A glutamine in a loop of the target, cyclin-dependent kinases regulatory subunit 1 from Arabidopsis thaliana, sits where the three binding loops of a nanobody (CDR1, CDR2 and CDR3) meet.

Target sequence: MGQIQYSEKYFDDTFEYRHVVLPPEVAKLLPKNRLLSENEWRAIGVQQSRGWVHYAVHRPEPHIMLFRRPLNYQQQQENQAQNMLVK

Starting nanobody: EVQLVESGGGVVQPGRSLRLSCAASGFTFSSYSMHWVRQAPGKGLEWIGNIWADGDTDYNPSLKSLVTISRDDSTNTLYLQMNSLRAEDTAIYYCARQGQGSNELDYWGKGTLVTVSS

A model of the two together, with the target as the first chain:
């Protein structure tokens, strides 16, 4: 059963954080020792909410991706942003 | 084959609530961001909102207080709850799937008609 798992959020004074656990099939697609852009981690199948930045590489368990975004990002985006409808 | 089938539309009176469903098949539903979009007669497409694979939602600010999007990954079903319906909510309502690695909607259902009429 190879599902991407999303952790609960955790926080400091500046950011909210989350880690994402990749199943083996997806983890094989993960480039070694570098940070992925949003387009890159969405391309391997990580379809989490917006604003997350892959900010650090977790070398002991490389199938775990470390993400953060500014506090209250989701609230601010809902108040201002209009997502494009394409296709 | 990817299929999205909306249901739950019909004629409702103003002020009532309605829940639409979208049955998904042919793909791993739990891995995709899903969207609701509507088109009123003679108008362009209006994005309602989406629910990401992580369960978070984004809404069109003009509709935020009136709608709630949810998903049930065990039944491969997307939902749209609409409250306090008004005549201007009359539209064809579509569910759509967001493509992997993209902000484009790659598959659409045929839509379900909601008519709000006194």
């Amino acid at each position: 059963m190879g599902q991407i798992q999303y952790s609960e959020k955790y926080f400091d004074d500046t950011f909210e954080y989350r880690h994402v656990v990749l199943p083996p099939e997806v983890a094989k697609l993960l480039p070694k020792n570098r940070l992925l852009s949003e387009n890159e981690w969405r391309a391997i199948g990580v379809q989490q909410s917006r604003g997350w930045v892959h900010y650090a590489v977790h070398r002991p368990e490389p199938h775990i991706m470390l993400f953060r975004r500014p506090l209250n990002y989701q609230q601010q985006q809902e108040n201002q942003a209009q997502n494009m409808l394409v296709k | 084959e990817v299929q999205l089938v909306e249901s739950g539309g019909g004629v409702v009176q103003p002020g009532r609530s309605l829940r639409l469903s979208c049955a998904a098949s042919g793909f791993t539903f739990s891995s995709y961001s899903m969207h609701w979009v509507r088109q009123a007669p003679g108008k362009g497409l209006e994005w309602i909102g989406n629910i990401w694979a992580d369960g978070d939602t984004d809404y069109n600010p003009s509709l935020k207080s009136l709608v709630t999007i949810s998903r049930d990954d065990s039944t491969n079903t997307l939902y749209l709850q609409m409250n306090s319906l008004r005549a201007e909510d009359t539209a064809i309502y579509y569910c759509a799937r967001q493509g992997q690695g993209s902000n484009e909607l790659d598959y659409w259902g045929k839509g379900t008609l909601v008519t709000v009429s006194s």

That glutamine is Gln47, and the site around it includes the target's Arg18, Arg42 and the stretch from Gln48 to Arg50. Numbering is sequential along each chain, with no antibody scheme. All structures and binding changes here are a computer model's assessment of each variant, not measurements. Every edit is made to the binder, starting from the working design, the best version so far.

## Design 1

What does p.Gln100Ile do in CDR3?

Prediction: The modelled interaction gets stronger. Glutamine hydrogen-bonds to target Gln47 and rests against it. Isoleucine gives up the bond but lies against both Gly45 and Gln47 of the target, suggesting that nonpolar contact is worth more here. This becomes the working design.

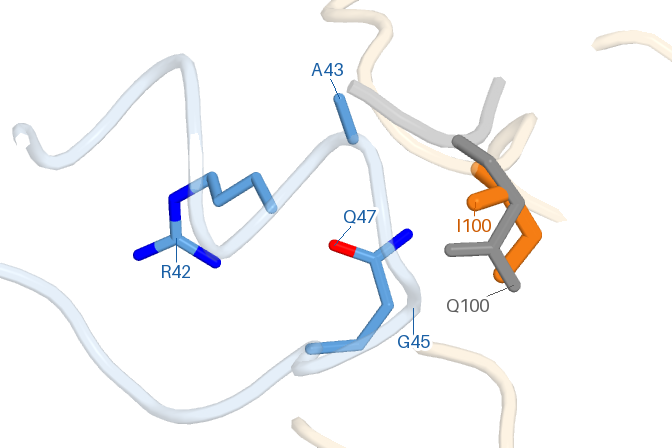
The edit p.Gln100Ile near target Gly45 and Gln47, with the old side chain gray, the new one orange and target residues blue. Throughout, dashed lines are the polar contacts of just the one model drawn; some don't hold up in repeat predictions, and the text doesn't count them.

## Design 2

What happens when p.Trp52Gln in CDR2 comes with p.Ile100Asn in CDR3?

Prediction: The pair ranks far worse and is dropped. Binder Trp52 spans target Arg42, Gln48, Ser49 and Arg50 in the working design. Both replacements are more polar and may sacrifice packing, but the variant cannot be placed reliably on the target, so its contacts are unknown.

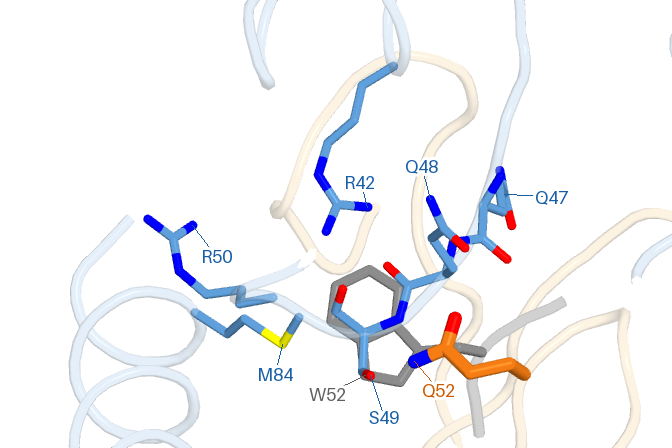
The edit p.Trp52Gln with target Arg42 and Gln47 through Arg50.

## Design 3

How do p.Ser31Thr in CDR1 and p.Asp56Gln in CDR2 fare?

Prediction: The ranking is about the same, and neither is kept. Threonine, like serine, only grazes the target. Gln56 trades aspartate's salt bridges with target Lys9 and Arg69 for hydrogen bonds to Arg69 and Gln74, while still holding Ser49. The new bonds may offset the lost charge pairing.

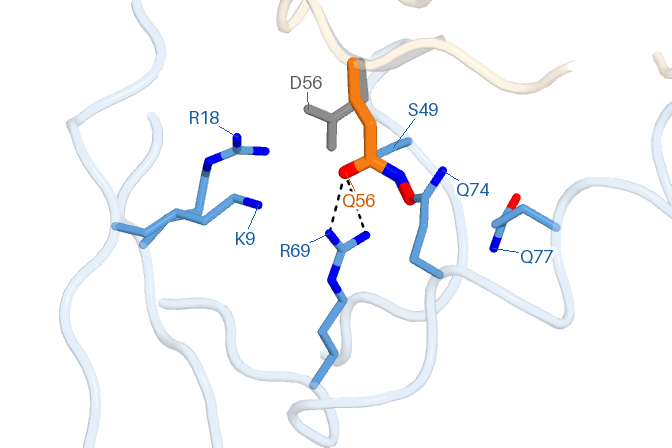
The edit p.Asp56Gln among target Lys9, Ser49, Arg69 and Gln74.

## Design 4

What follows from p.Gln98Leu and p.Ile100Phe, both in CDR3?

Prediction: Modelled binding is essentially unchanged, so the working design stays. Leu98 gains a hydrogen bond from its backbone to target Gln47. Phe100 covers the same target residues as isoleucine, so its larger ring finds no new partner.

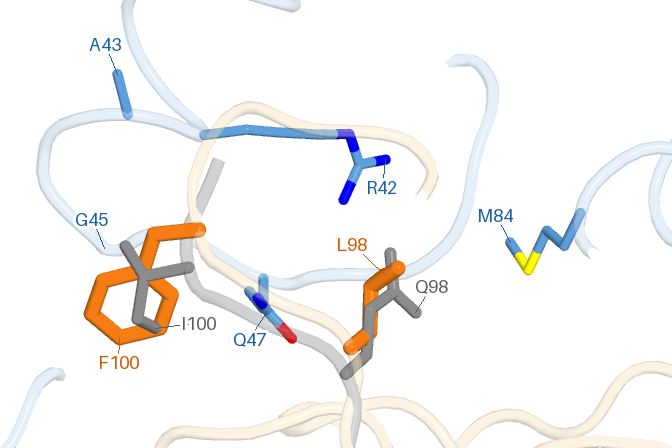
The edits p.Gln98Leu and p.Ile100Phe near target Gly45, Gln47 and Met84.

## Design 5

How does the complex respond to p.Trp52Tyr with p.Ile100Asp?

Prediction: The pair is expected to destabilize it greatly and is discarded. No dependable structure emerges to explain why. Tyrosine offers a smaller ring, and aspartate puts a charge where isoleucine lay against the target loop; either or both could be responsible.

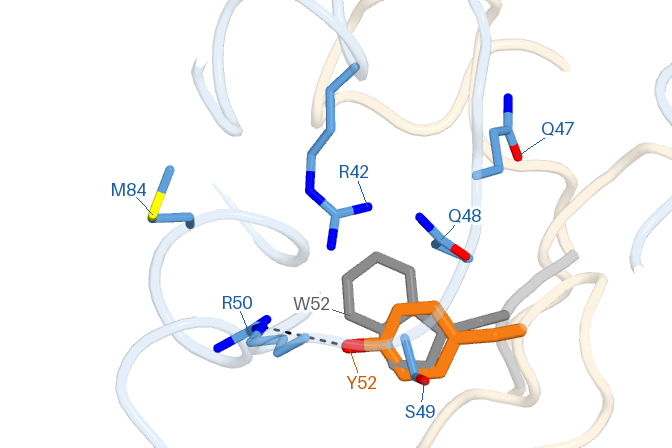
The edit p.Trp52Tyr beside target Arg42, Gln48, Ser49 and Arg50.

## Design 6

What is the effect of p.Thr57His in CDR2?

Prediction: The design ranks about level and is not adopted. Threonine only brushes target Gln74, and histidine finds no lasting partner, as might be expected at the edge of an interface.

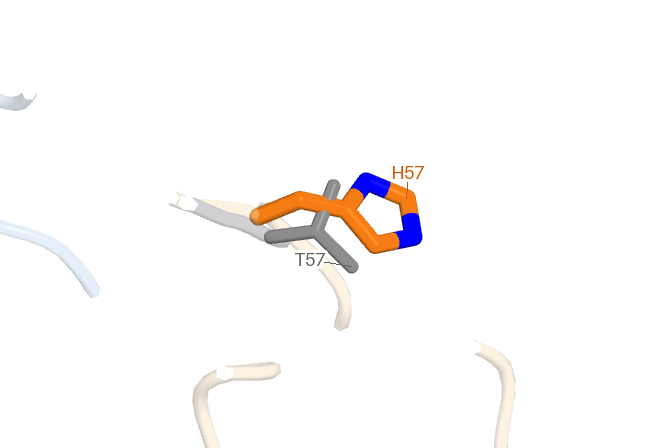
The edit p.Thr57His, with no target residue close enough to draw.

## Design 7

What comes of p.Ser33Thr in CDR1 plus p.Asp54Gly in CDR2?

Prediction: The modelled interaction gets weaker, and both are left behind. Asp54 forms a salt bridge with target Arg18, hydrogen-bonds to Ser49 and nestles against Tyr6 and Gln48. Glycine, lacking a side chain, offers only a backbone hydrogen bond to Arg18. Thr33 adds bonds to target Gln47, but the loss of aspartate plausibly outweighs them.

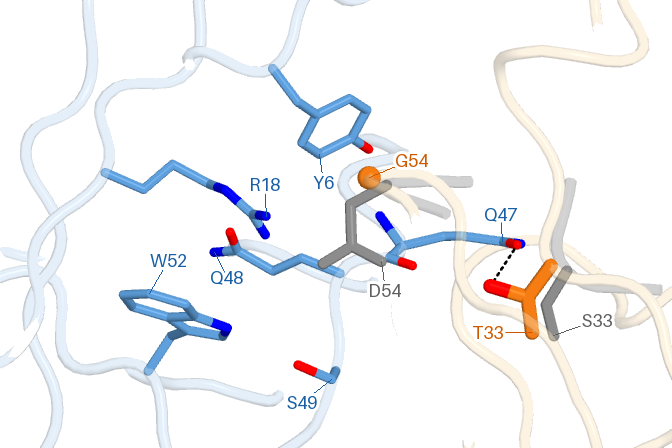
The edits p.Ser33Thr and p.Asp54Gly with target Tyr6, Arg18, Gln47 and Ser49.

## Design 8

What if p.Gln98Leu is paired with p.Ser102Gly in CDR3?

Prediction: Together they are expected to boost binding. Where Gln98 skimmed target Gln47, Leu98 bonds to it through the backbone and presses against both it and Met84, a good nonpolar partner for leucine. Ser102 had no stable contact, while glycine lightly meets Met84. The binder's framework also gains contacts with target Gln82 and Leu85.

Since Leu98 brought no gain alongside Phe100, glycine's flexibility may help the loop settle, though neither edit is tested alone. Both enter the working design.

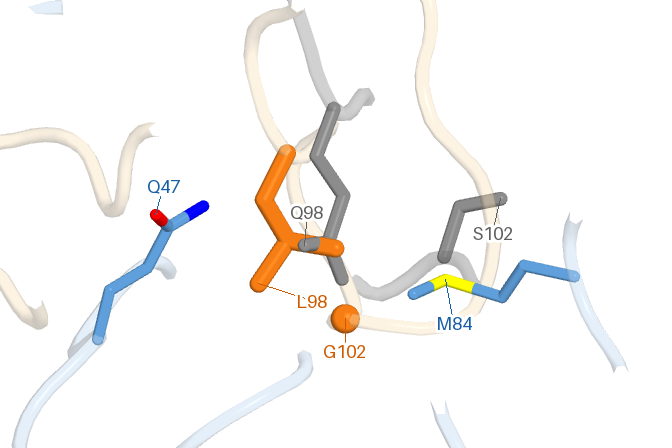
The edits p.Gln98Leu and p.Ser102Gly by target Gln47 and Met84.

## Design 9

Where do p.Ser33Val in CDR1 and p.Gly101Gln in CDR3 lead?

Prediction: The design ranks far worse and is set aside. Ser33 sat against target Gln47 and bonded to it through the backbone, whereas valine hardly reaches it. Gly101 shared a backbone hydrogen bond with target Arg42, which glutamine loses. Larger side chains may keep the binder's backbone from approaching closely.

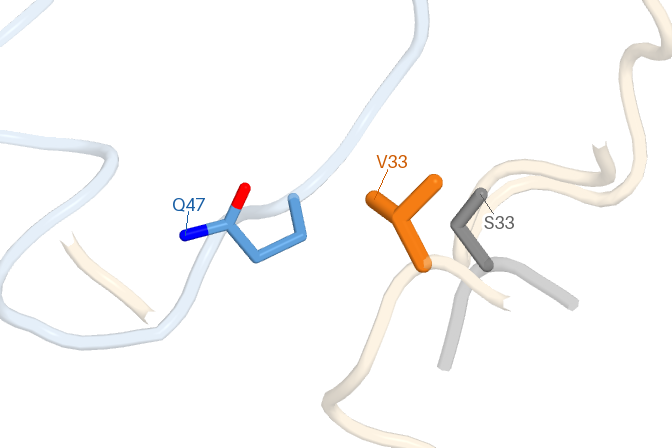
The edit p.Ser33Val next to target Gln47.

## Design 10

How does p.Ala53Leu in CDR2 play out?

Prediction: It is expected to diminish binding sharply, so alanine stays. Leucine retains the packing with target Tyr6 and Gln47 and the backbone bond to Gln47, so local contacts do not explain the drop. In CDR1, Thr28 and Ser31 lose contacts with target Gln3 and Ile4 while Ser30 gains a bond to Gln3, hinting that the added bulk shifts the binder.

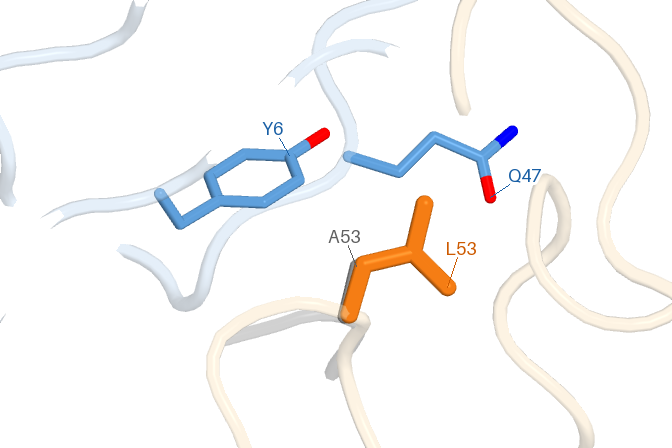
The edit p.Ala53Leu with target Tyr6 and Gln47.

## Design 11

What do p.Ser31Asn in CDR1 and p.Asp58Ser in CDR2 do together?

Prediction: They stabilize the modelled complex, and both are carried forward. Ser31 hydrogen-bonded to the backbone of target Ile4. Asparagine's longer amide side chain bonds to the backbone of Gly2 as well and lies against Gln3 and Ile4. Position 58 gives up only a glancing contact with target Arg50. The closer fit to the target's N-terminus is a plausible cause, but the edits are not separated.

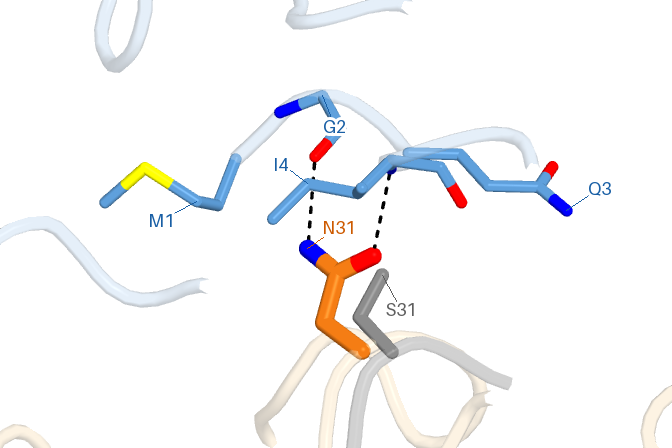
The edit p.Ser31Asn along target Met1 through Ile4.

## Design 12

What results from p.Thr28Lys in CDR1 with p.Trp52Leu in CDR2?

Prediction: The modelled interaction gets much weaker, and the working design stands. Leucine reaches target Gln48 and Ser49 but not Arg42 or Arg50, and binder Asp54 loses part of its hold on Ser49. Lys28 exchanges threonine's bond to the backbone of target Met1 for contact with Gln3. Losing the broad ring probably matters most.

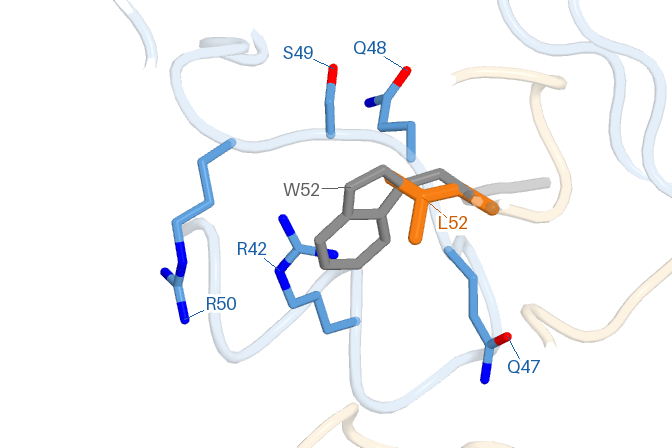
The edit p.Trp52Leu facing target Arg42, Gln48, Ser49 and Arg50.

## Design 13

How about p.Thr28Trp and p.Asn31His, both in CDR1?

Prediction: This combination ranks worse and is not kept. Trp28 leans on target Gly2 and Gln3 but loses the bond to Met1. His31 keeps asparagine's contacts with target Gln3 and Ile4 but not the bond to Gly2. Added bulk seems a poor substitute for hydrogen bonds to this stretch of backbone.

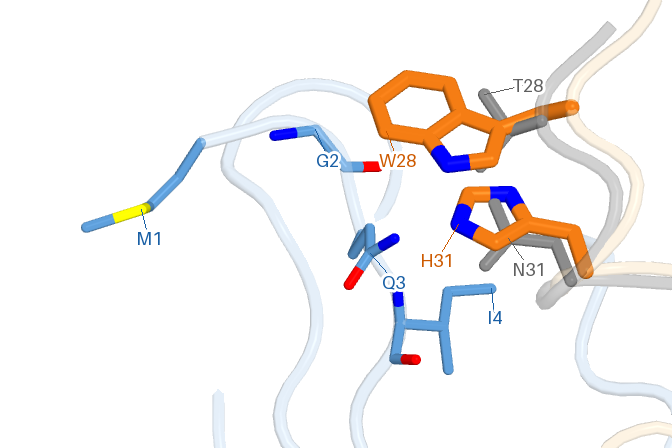
The edits p.Thr28Trp and p.Asn31His beside target Met1 through Ile4.

## Design 14

What does p.Trp52Gly do by itself?

Prediction: It strongly destabilizes the modelled complex and is rejected. Tryptophan's packing across target Arg42, Gln48, Ser49 and Arg50 disappears, leaving a faint touch on Gln47. With no accompanying edit, the loss traces to this position, and new contacts elsewhere do not compensate.

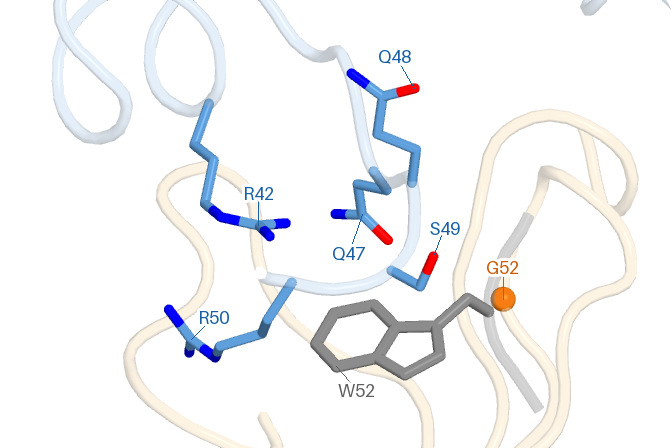
The edit p.Trp52Gly near target Arg42 and Gln47 through Arg50.

## Design 15

What happens with p.Asn31Ser in CDR1 and p.Asn103Leu in CDR3?

Prediction: The pair is expected to diminish binding, so both asparagines remain. Serine still bonds to the backbone of target Gly2 and Ile4 but no longer fits against Gln3 and Ile4. Position 103 only skims target Met84 either way. This suggests that Asn31's packing matters, although a cost from Leu103 cannot be excluded.

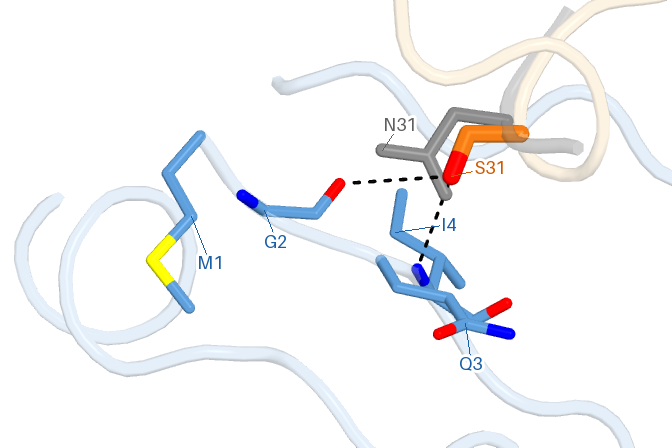
The edit p.Asn31Ser with target Met1, Gly2, Gln3 and Ile4.

## Design 16

How does p.Trp52Gln fare alone?

Prediction: It ranks far worse, and tryptophan is retained. Like leucine, glutamine meets target Gln48 and Ser49 but misses Arg42 and Arg50. Arginines often lie well against a large aromatic face, which may be why a flexible polar chain cannot stand in.

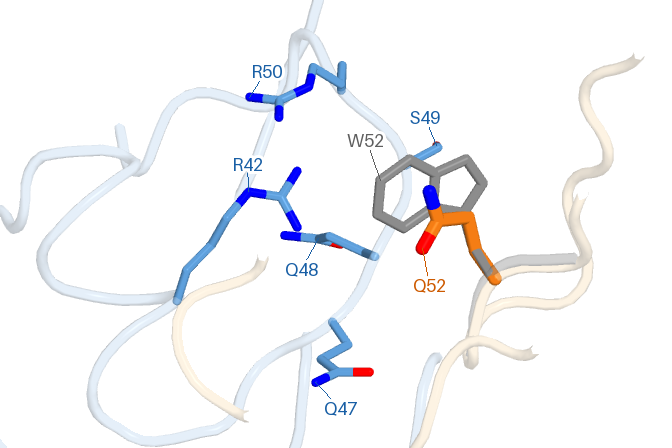
The edit p.Trp52Gln amid target Arg42, Gln48, Ser49 and Arg50.

## Design 17

What is the effect of p.Ser33Ala in CDR1 with p.Asp56Glu in CDR2?

Prediction: The modelled interaction holds about steady, and the working design is unchanged. Alanine keeps the backbone bond to target Gln47, though not the packing. Glutamate preserves aspartate's contacts with target Ser49 and Arg69 and adds a salt bridge to Lys9, with no net benefit for the pair.

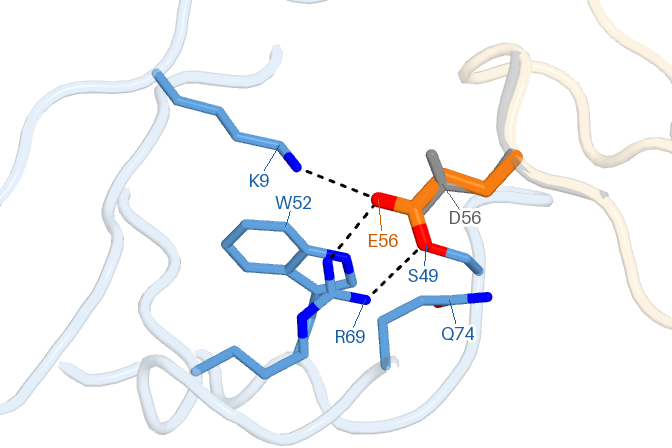
The edit p.Asp56Glu among target Lys9, Ser49 and Arg69.

## What this target wants

The best design overall is Design 11, which carries p.Ser31Asn, p.Asp58Ser, p.Gln98Leu, p.Gln100Ile and p.Ser102Gly. It ranks far better than the start, and its interface is predicted with confidence.

Final nanobody: EVQLVESGGGVVQPGRSLRLSCAASGFTFSNYSMHWVRQAPGKGLEWIGNIWADGDTSYNPSLKSLVTISRDDSTNTLYLQMNSLRAEDTAIYYCARLGIGGNELDYWGKGTLVTVSS

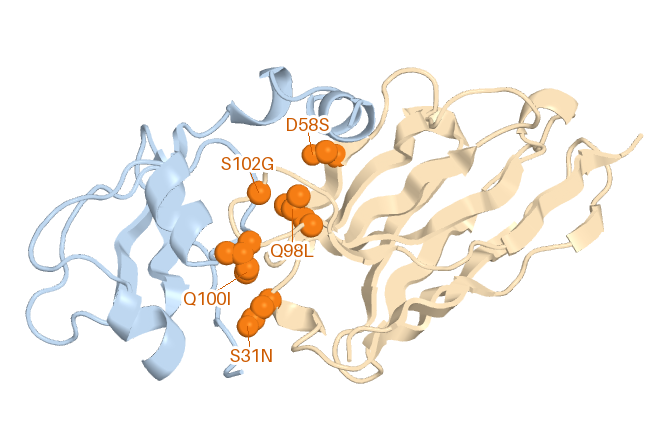
The whole final complex, with the target pale blue, the binder pale orange and side chains that differ from the start as orange spheres.

The predictions favor a CDR2 fitted closely to the target's Gln47 to Arg50 loop: a broad tryptophan at 52, a small alanine at 53 and, on the evidence of a paired edit, an aspartate at 54 to meet target Arg18 and Ser49.

In CDR3 they favor nonpolar side chains at 98 and 100, against target Gly45, Gln47 and Met84, with glycines at 101 and 102. In CDR1 they favor compact polar residues, Thr28 and Asn31, that bond to the target's N-terminal backbone, and a small residue at 33. Apart from Ile100, these preferences rest on combined edits. Binder positions 56 and 57 tolerate the replacements tried.

The predictions argue against shrinking binder Trp52, enlarging Ala53, stripping the side chain from Asp54, or adding bulk where hydrogen bonds involving the backbone hold the two chains close.